Designing a minibinder against single-stranded DNA-binding protein

The surface of single-stranded DNA-binding protein covered by this binder combines strands, loops and a short helical stretch. Leucines, prolines and tyrosines lie among positively charged arginines and lysines, and the 69-residue binder rests two helices across them.

Target sequence: MKYPCLVPKRLCRTDISLVMEQEGRDKYGEPLPCFEYSGKCNYQDKAKTIFTADKKMVQITGSALFPGDICPELPVISGGTATIFGGKRKIQEARKARNPDGTVNYTEVLLI

Starting binder sequence: SNLANELKTAKQKVWDVLEEYMDLMEMYQDAKKKGDKKRMRRLKRIMPKKVKEAYRLMKIIIRLEEELQ

Computed backbone of the complex, before any changes:
């Protein structure tokens, strides 16, 4: 059986714009460019404490789900800004849920 | 309303299933990286069950949202 998408587009009814940051710098020492996404997501309020890679506790307050891979150019999304409900939120991290064959089933963006 | 409560419950359940699926997916990719074929086979049996449950719940959510329009 193929891997059906766990985030159907029909449930993605909330407008969102993302500016996604990548880690590192170019050969001139400047921050690497951001990537942008605009579209619809399935948004839910979510109060959850997570641990960052540097072992700090952070409380996220929302999650946005997207069918597929919203930014194939970025295997790891290190942060950024989301514009949703007329306001700006910080992207704490993004997680790509992969099928057993390695393809991305859906993307989750955790927001503060 | 009862429909609104059912919708809220279904959304919470699908969220739990997706969190479990994300964990299983990470475990599978780790097993694949390590060449642990026994663990890969076990996860391949479990993961489709989570997909079926998630899809079932999402169909319920779609129906309930249409009824609440």

All structures and binding outcomes here come from computation, not from measurement. Each mutant is made from, and compared with, the baseline, meaning the best design so far. Mutations always refer to the binder.

Problem. What is the verdict on M25E?

Solution. It is predicted to be detrimental. Met25, in helix 1, rests against the target's Arg98. Glutamate might seem a natural partner for arginine, but the mutant has no reliably modelled placement, so its contacts cannot explain the decline. Met25 stays.

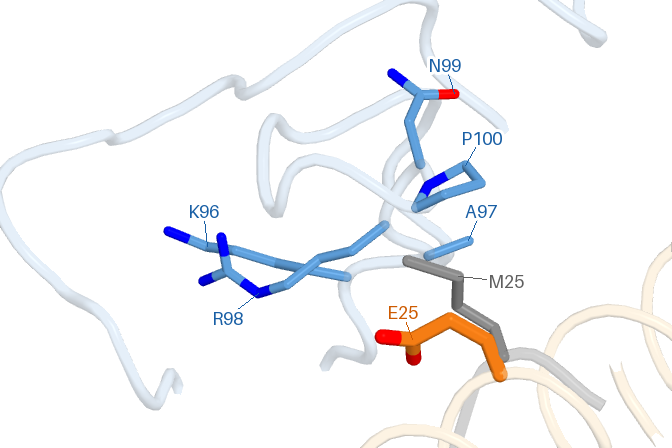
M25E is shown with the old side chain in gray, the new one in orange and target residues, including Arg98, in blue. The close-ups each come from a single predicted structure, whose polar contacts are dashed; the description keeps to bonds found in a majority of the models.

Problem. What happens to binding in the I62D mutant?

Solution. Predicted binding goes up sharply. Ile62, in helix 2, lies against the target's Arg10 and Leu11, whereas aspartate forms a salt bridge with Arg10. Pairing with that charge appears to be worth more than the nonpolar contact it replaces. I62D enters the baseline.

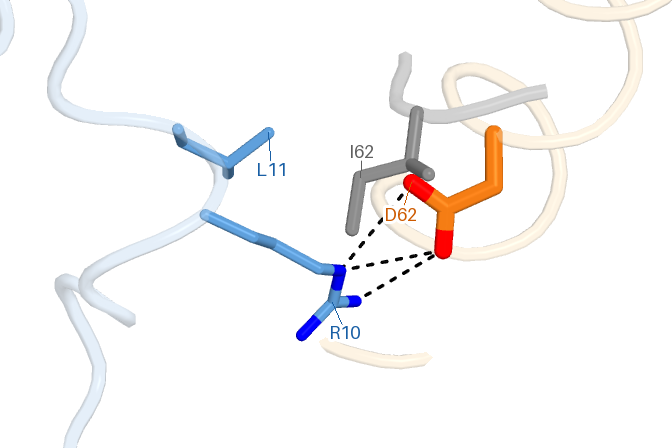
I62D is shown beside target Arg10 and Leu11.

Problem. Is the Y55I mutant worse at binding than the baseline?

Solution. No, it is predicted to be about equivalent. Tyr55, in helix 2, contacts the target's Pro4 and Leu6 and hydrogen bonds to the backbone of its Cys5. Isoleucine keeps only the Pro4 contact, suggesting that the hydrogen bond is dispensable. The baseline keeps Tyr55.

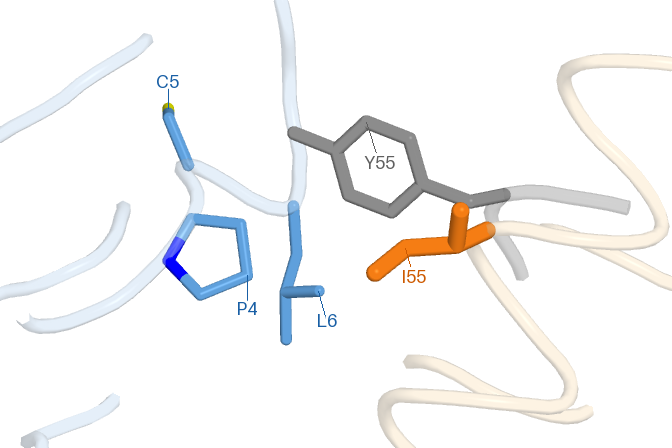
Y55I is shown with target Pro4, Cys5 and Leu6.

Problem. Determine whether Y55N retains, exceeds or falls short of the baseline's binding.

Solution. It falls short in the prediction. Asparagine loses tyrosine's contacts and makes no lasting ones of its own. The comparison with isoleucine suggests that this small polar side chain lacks the nonpolar surface to cover the target's Pro4. The mutation is set aside.

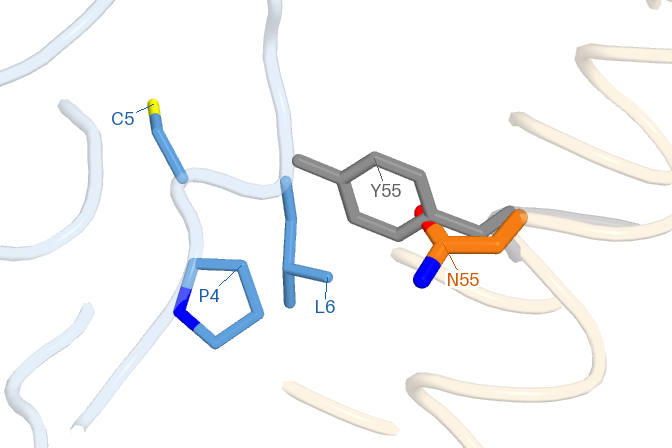
Y55N is shown with target Pro4, Cys5 and Leu6.

Problem. Would dropping D62V from the panel mean missing a better binder?

Solution. No, computed binding declines steeply. Valine only grazes the target's Arg10, and the salt bridge is gone. Elsewhere, binder Tyr21 gains a hydrogen bond to the backbone of target Arg98, but binder Met25 loses target Asn99, and binder Tyr28 and Met47 lose target Pro100. Both isoleucine and valine trail aspartate, which points to the charge as the useful feature. Asp62 stays.

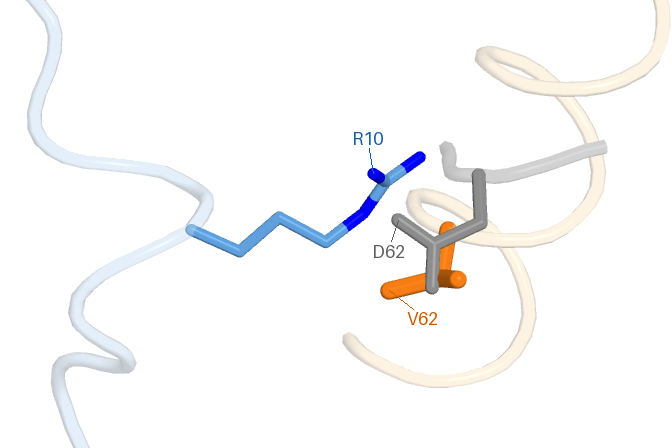
D62V is shown beside target Arg10.

Problem. What is the verdict on Q29T?

Solution. It is predicted to be strongly detrimental. Gln29, in helix 1, only brushes the target's Asn99, and the mutant cannot be placed with confidence, so contacts leave the result unexplained. Threonine branches close to the backbone and may suit the helix less well. Gln29 is kept.

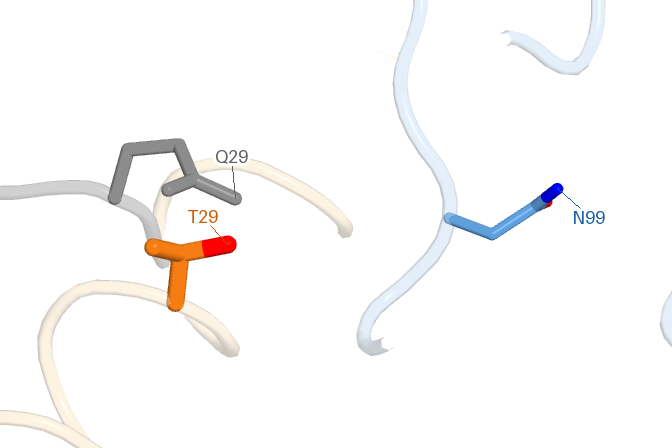
Q29T is shown beside target Asn99.

Problem. What happens to binding in the V51W mutant?

Solution. It is expected to fall a long way. Val51, in helix 2, sits against the target's Leu6. Tryptophan also reaches target Tyr3 and Pro4, while binder Met25 loses its contact with target Asn99. The bulky ring may disturb the wider fit despite touching more of the target. Val51 remains.

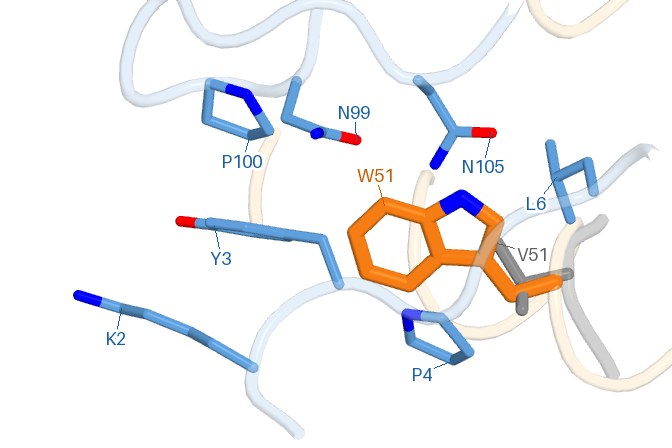
V51W is shown among target residues including Tyr3, Pro4, Leu6 and Asn99.

Problem. Is the M22Q mutant worse at binding than the baseline?

Solution. Yes, it is modelled as worse. Met22, in helix 1, nestles against the target's Arg95, Lys96, Ala97 and Tyr106. Glutamine trades this for a hydrogen bond to Tyr106, which probably cannot repay the lost packing and the cost of taking an amide out of water. Met22 stays.

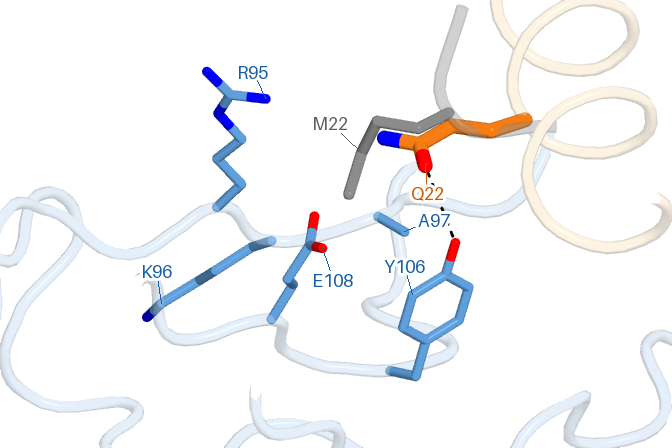
M22Q is shown with target Arg95, Lys96, Ala97, Tyr106 and Glu108.

Problem. Determine whether Y55M retains, exceeds or falls short of the baseline's binding.

Solution. It exceeds it in the prediction. Methionine keeps the contact with target Pro4 and gives up those with Leu6 and Cys5, while binder Asp62 gains packing against target Arg10. Isoleucine also touches Pro4 without improving on tyrosine, so that contact alone is no explanation, though a flexible, unbranched chain may fit more easily. Y55M joins I62D in the baseline.

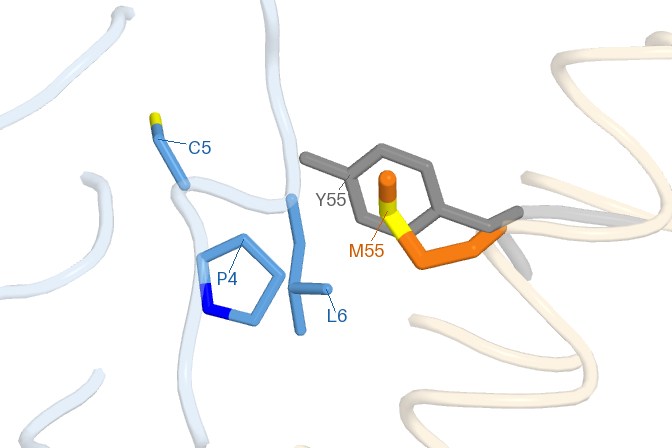
Y55M is shown with target Pro4, Cys5 and Leu6.

Problem. Would leaving out W15M mean overlooking a better binder?

Solution. No, predicted binding is much weaker. Trp15, in helix 1, spans the target's Asn42, Tyr43, Gln44, Lys46, Ser63 and Leu65, of which methionine reaches only Gln44 and Leu65. Binder Gln12 also loses its hydrogen bond to Gln44, and target Arg95 switches its salt bridge from binder Glu26 to Glu19. These strands seem to need the broad, flat ring, and Trp15 is kept.

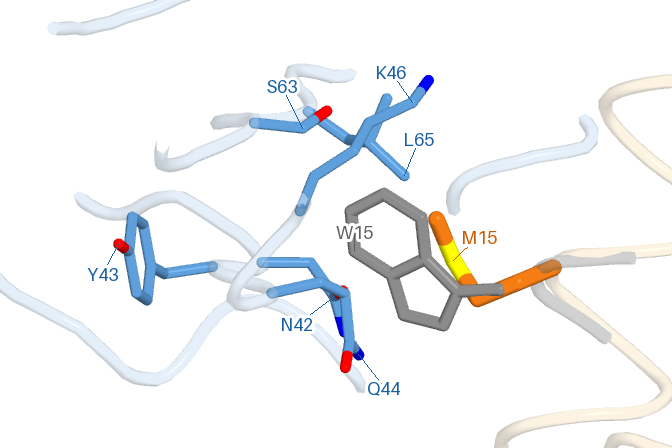
W15M is shown with target Asn42, Tyr43, Gln44, Lys46, Ser63 and Leu65.

Problem. What is the verdict on L18Q?

Solution. It is computed to be detrimental. Leu18, in helix 1, touches the target's Leu6 and Tyr106, and its backbone hydrogen bonds to Tyr106. Glutamine preserves that bond but replaces the packing with a contact to target Leu65 and a hydrogen bond to the Leu6 backbone. Binder Tyr21 gains a hydrogen bond to target Asn99, but binder Gln12 loses target Gln44, and binder Trp15 loses target Asn42 and Tyr43. Accommodating a polar group here may shift the helix. Leu18 stays.

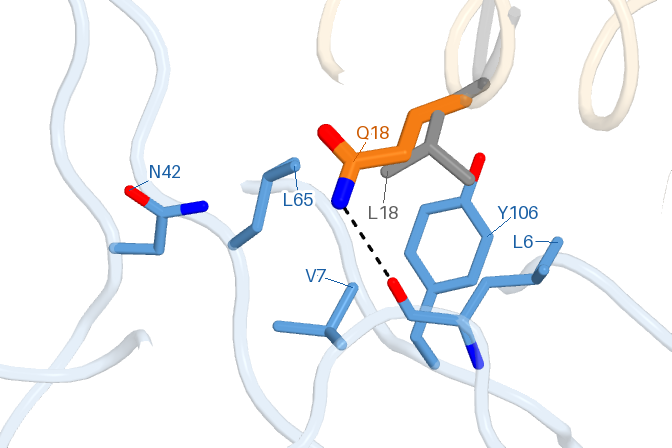
L18Q is shown with target Leu6, Val7, Asn42, Leu65 and Tyr106.

Problem. What happens to binding in the M55D mutant?

Solution. It is predicted to drop greatly. Aspartate loses methionine's hold on target Pro4 and finds no stable partner, and binder Met58 loses target Leu6. The charge that suits position 62 is probably costly beside this nonpolar loop. Met55 remains.

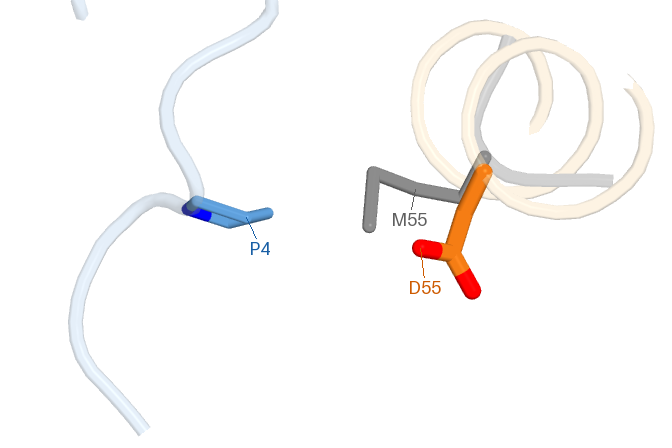
M55D is shown beside target Pro4.

Problem. Is the L18F mutant worse at binding than the baseline?

Solution. Yes, it is predicted to be far worse. Leucine fits against target Leu6 and Tyr106, whereas phenylalanine yields no dependable model of the complex. The ring may be too large for the space, although there are no contacts to confirm this. Leu18 is kept.

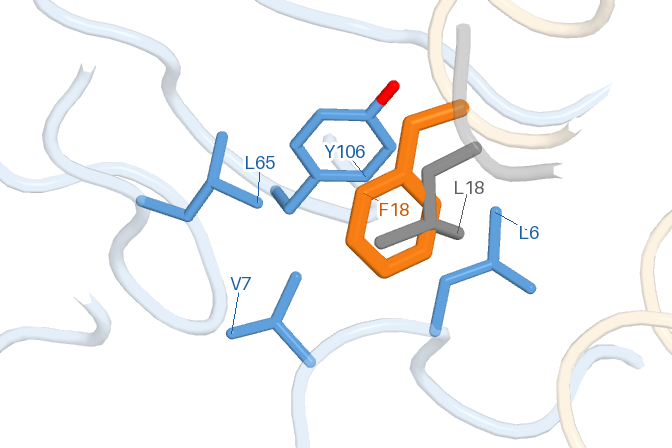
L18F is shown with target Leu6, Val7, Leu65 and Tyr106.

Problem. Determine whether P48H retains, exceeds or falls short of the baseline's binding.

Solution. Its computed binding exceeds the baseline's. Pro48, in helix 2, hardly reaches the target's Tyr3, while histidine settles against it. Binder Met55 gains contact with target Leu6, although binder Glu19 and Glu26 lose salt bridges to target Lys46 and Arg95, respectively. The gain could come from the new packing or from removing proline, which tends to disrupt helices. P48H is carried forward.

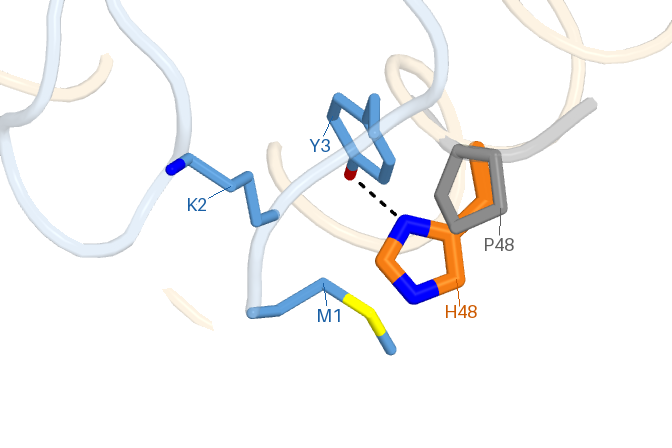
P48H is shown with target Met1, Lys2 and Tyr3.

Problem. Would dropping Y28F from the panel mean missing a better binder?

Solution. No, it is expected to bind about the same. Either ring at this helix 1 position lies against the target's Pro100, so the tyrosine hydroxyl appears to add little. The baseline keeps Tyr28.

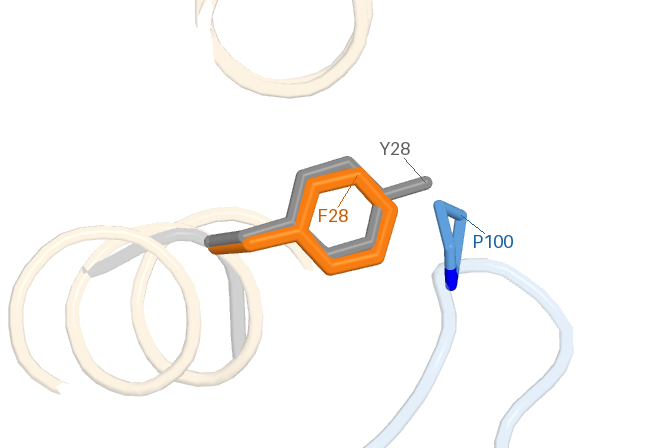
Y28F is shown beside target Pro100.

Problem. What is the verdict on H48D?

Solution. It is predicted to be neutral. Aspartate gives up histidine's contact with target Tyr3 and has no persistent replacement. This suggests that the benefit of P48H owes more to removing proline than to touching Tyr3. His48 stays.

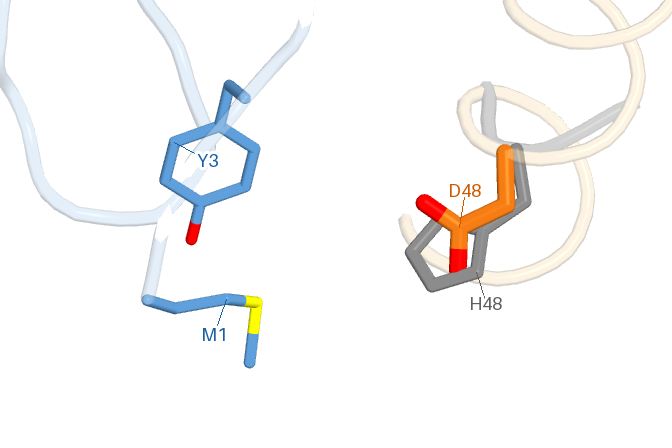
H48D is shown with target Met1 and Tyr3.

The best design overall carries I62D, Y55M and P48H. It is predicted to bind far better than the start, and its interface is modelled with confidence.

Final binder sequence: SNLANELKTAKQKVWDVLEEYMDLMEMYQDAKKKGDKKRMRRLKRIMHKKVKEAMRLMKIIDRLEEELQ

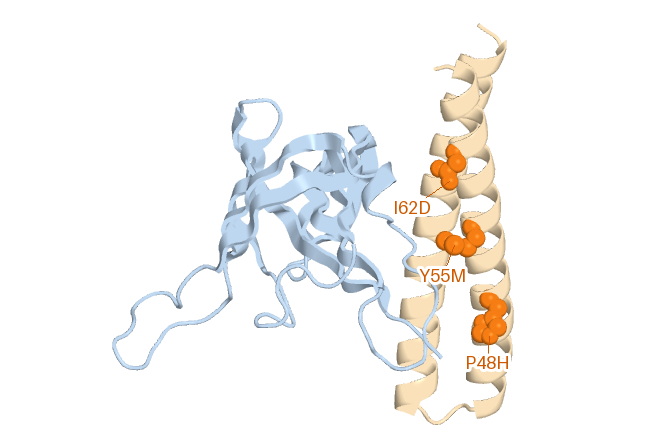
The final complex is shown with the target in pale blue, the binder in pale orange and the side chains changed by I62D, Y55M and P48H as orange spheres.

Against this target, the predictions favor a closely fitted nonpolar center bordered by acidic residues. On binder helix 1, that means the broad ring of Trp15 over the target's strands, Leu18 and Met22 against target Tyr106, Met25 against target Arg98, and either tyrosine or phenylalanine at position 28 against target Pro100. On helix 2, they favor compact Val51 and flexible, nonpolar Met55 along the target loop bearing Pro4 and Leu6, with Asp62 pairing with target Arg10. Binder Glu19 and Glu65 also form modelled salt bridges, to target Lys48 and Arg13, though neither is tested by mutation.

The predictions disfavor the polar replacements tried at binder positions 18, 22, 25 and 55, bulky rings at 18 and 51, loss of the ring at 15, and nonpolar side chains at 62. They also disfavor threonine at 29 and proline at 48, where supporting the helix may matter more than touching the target.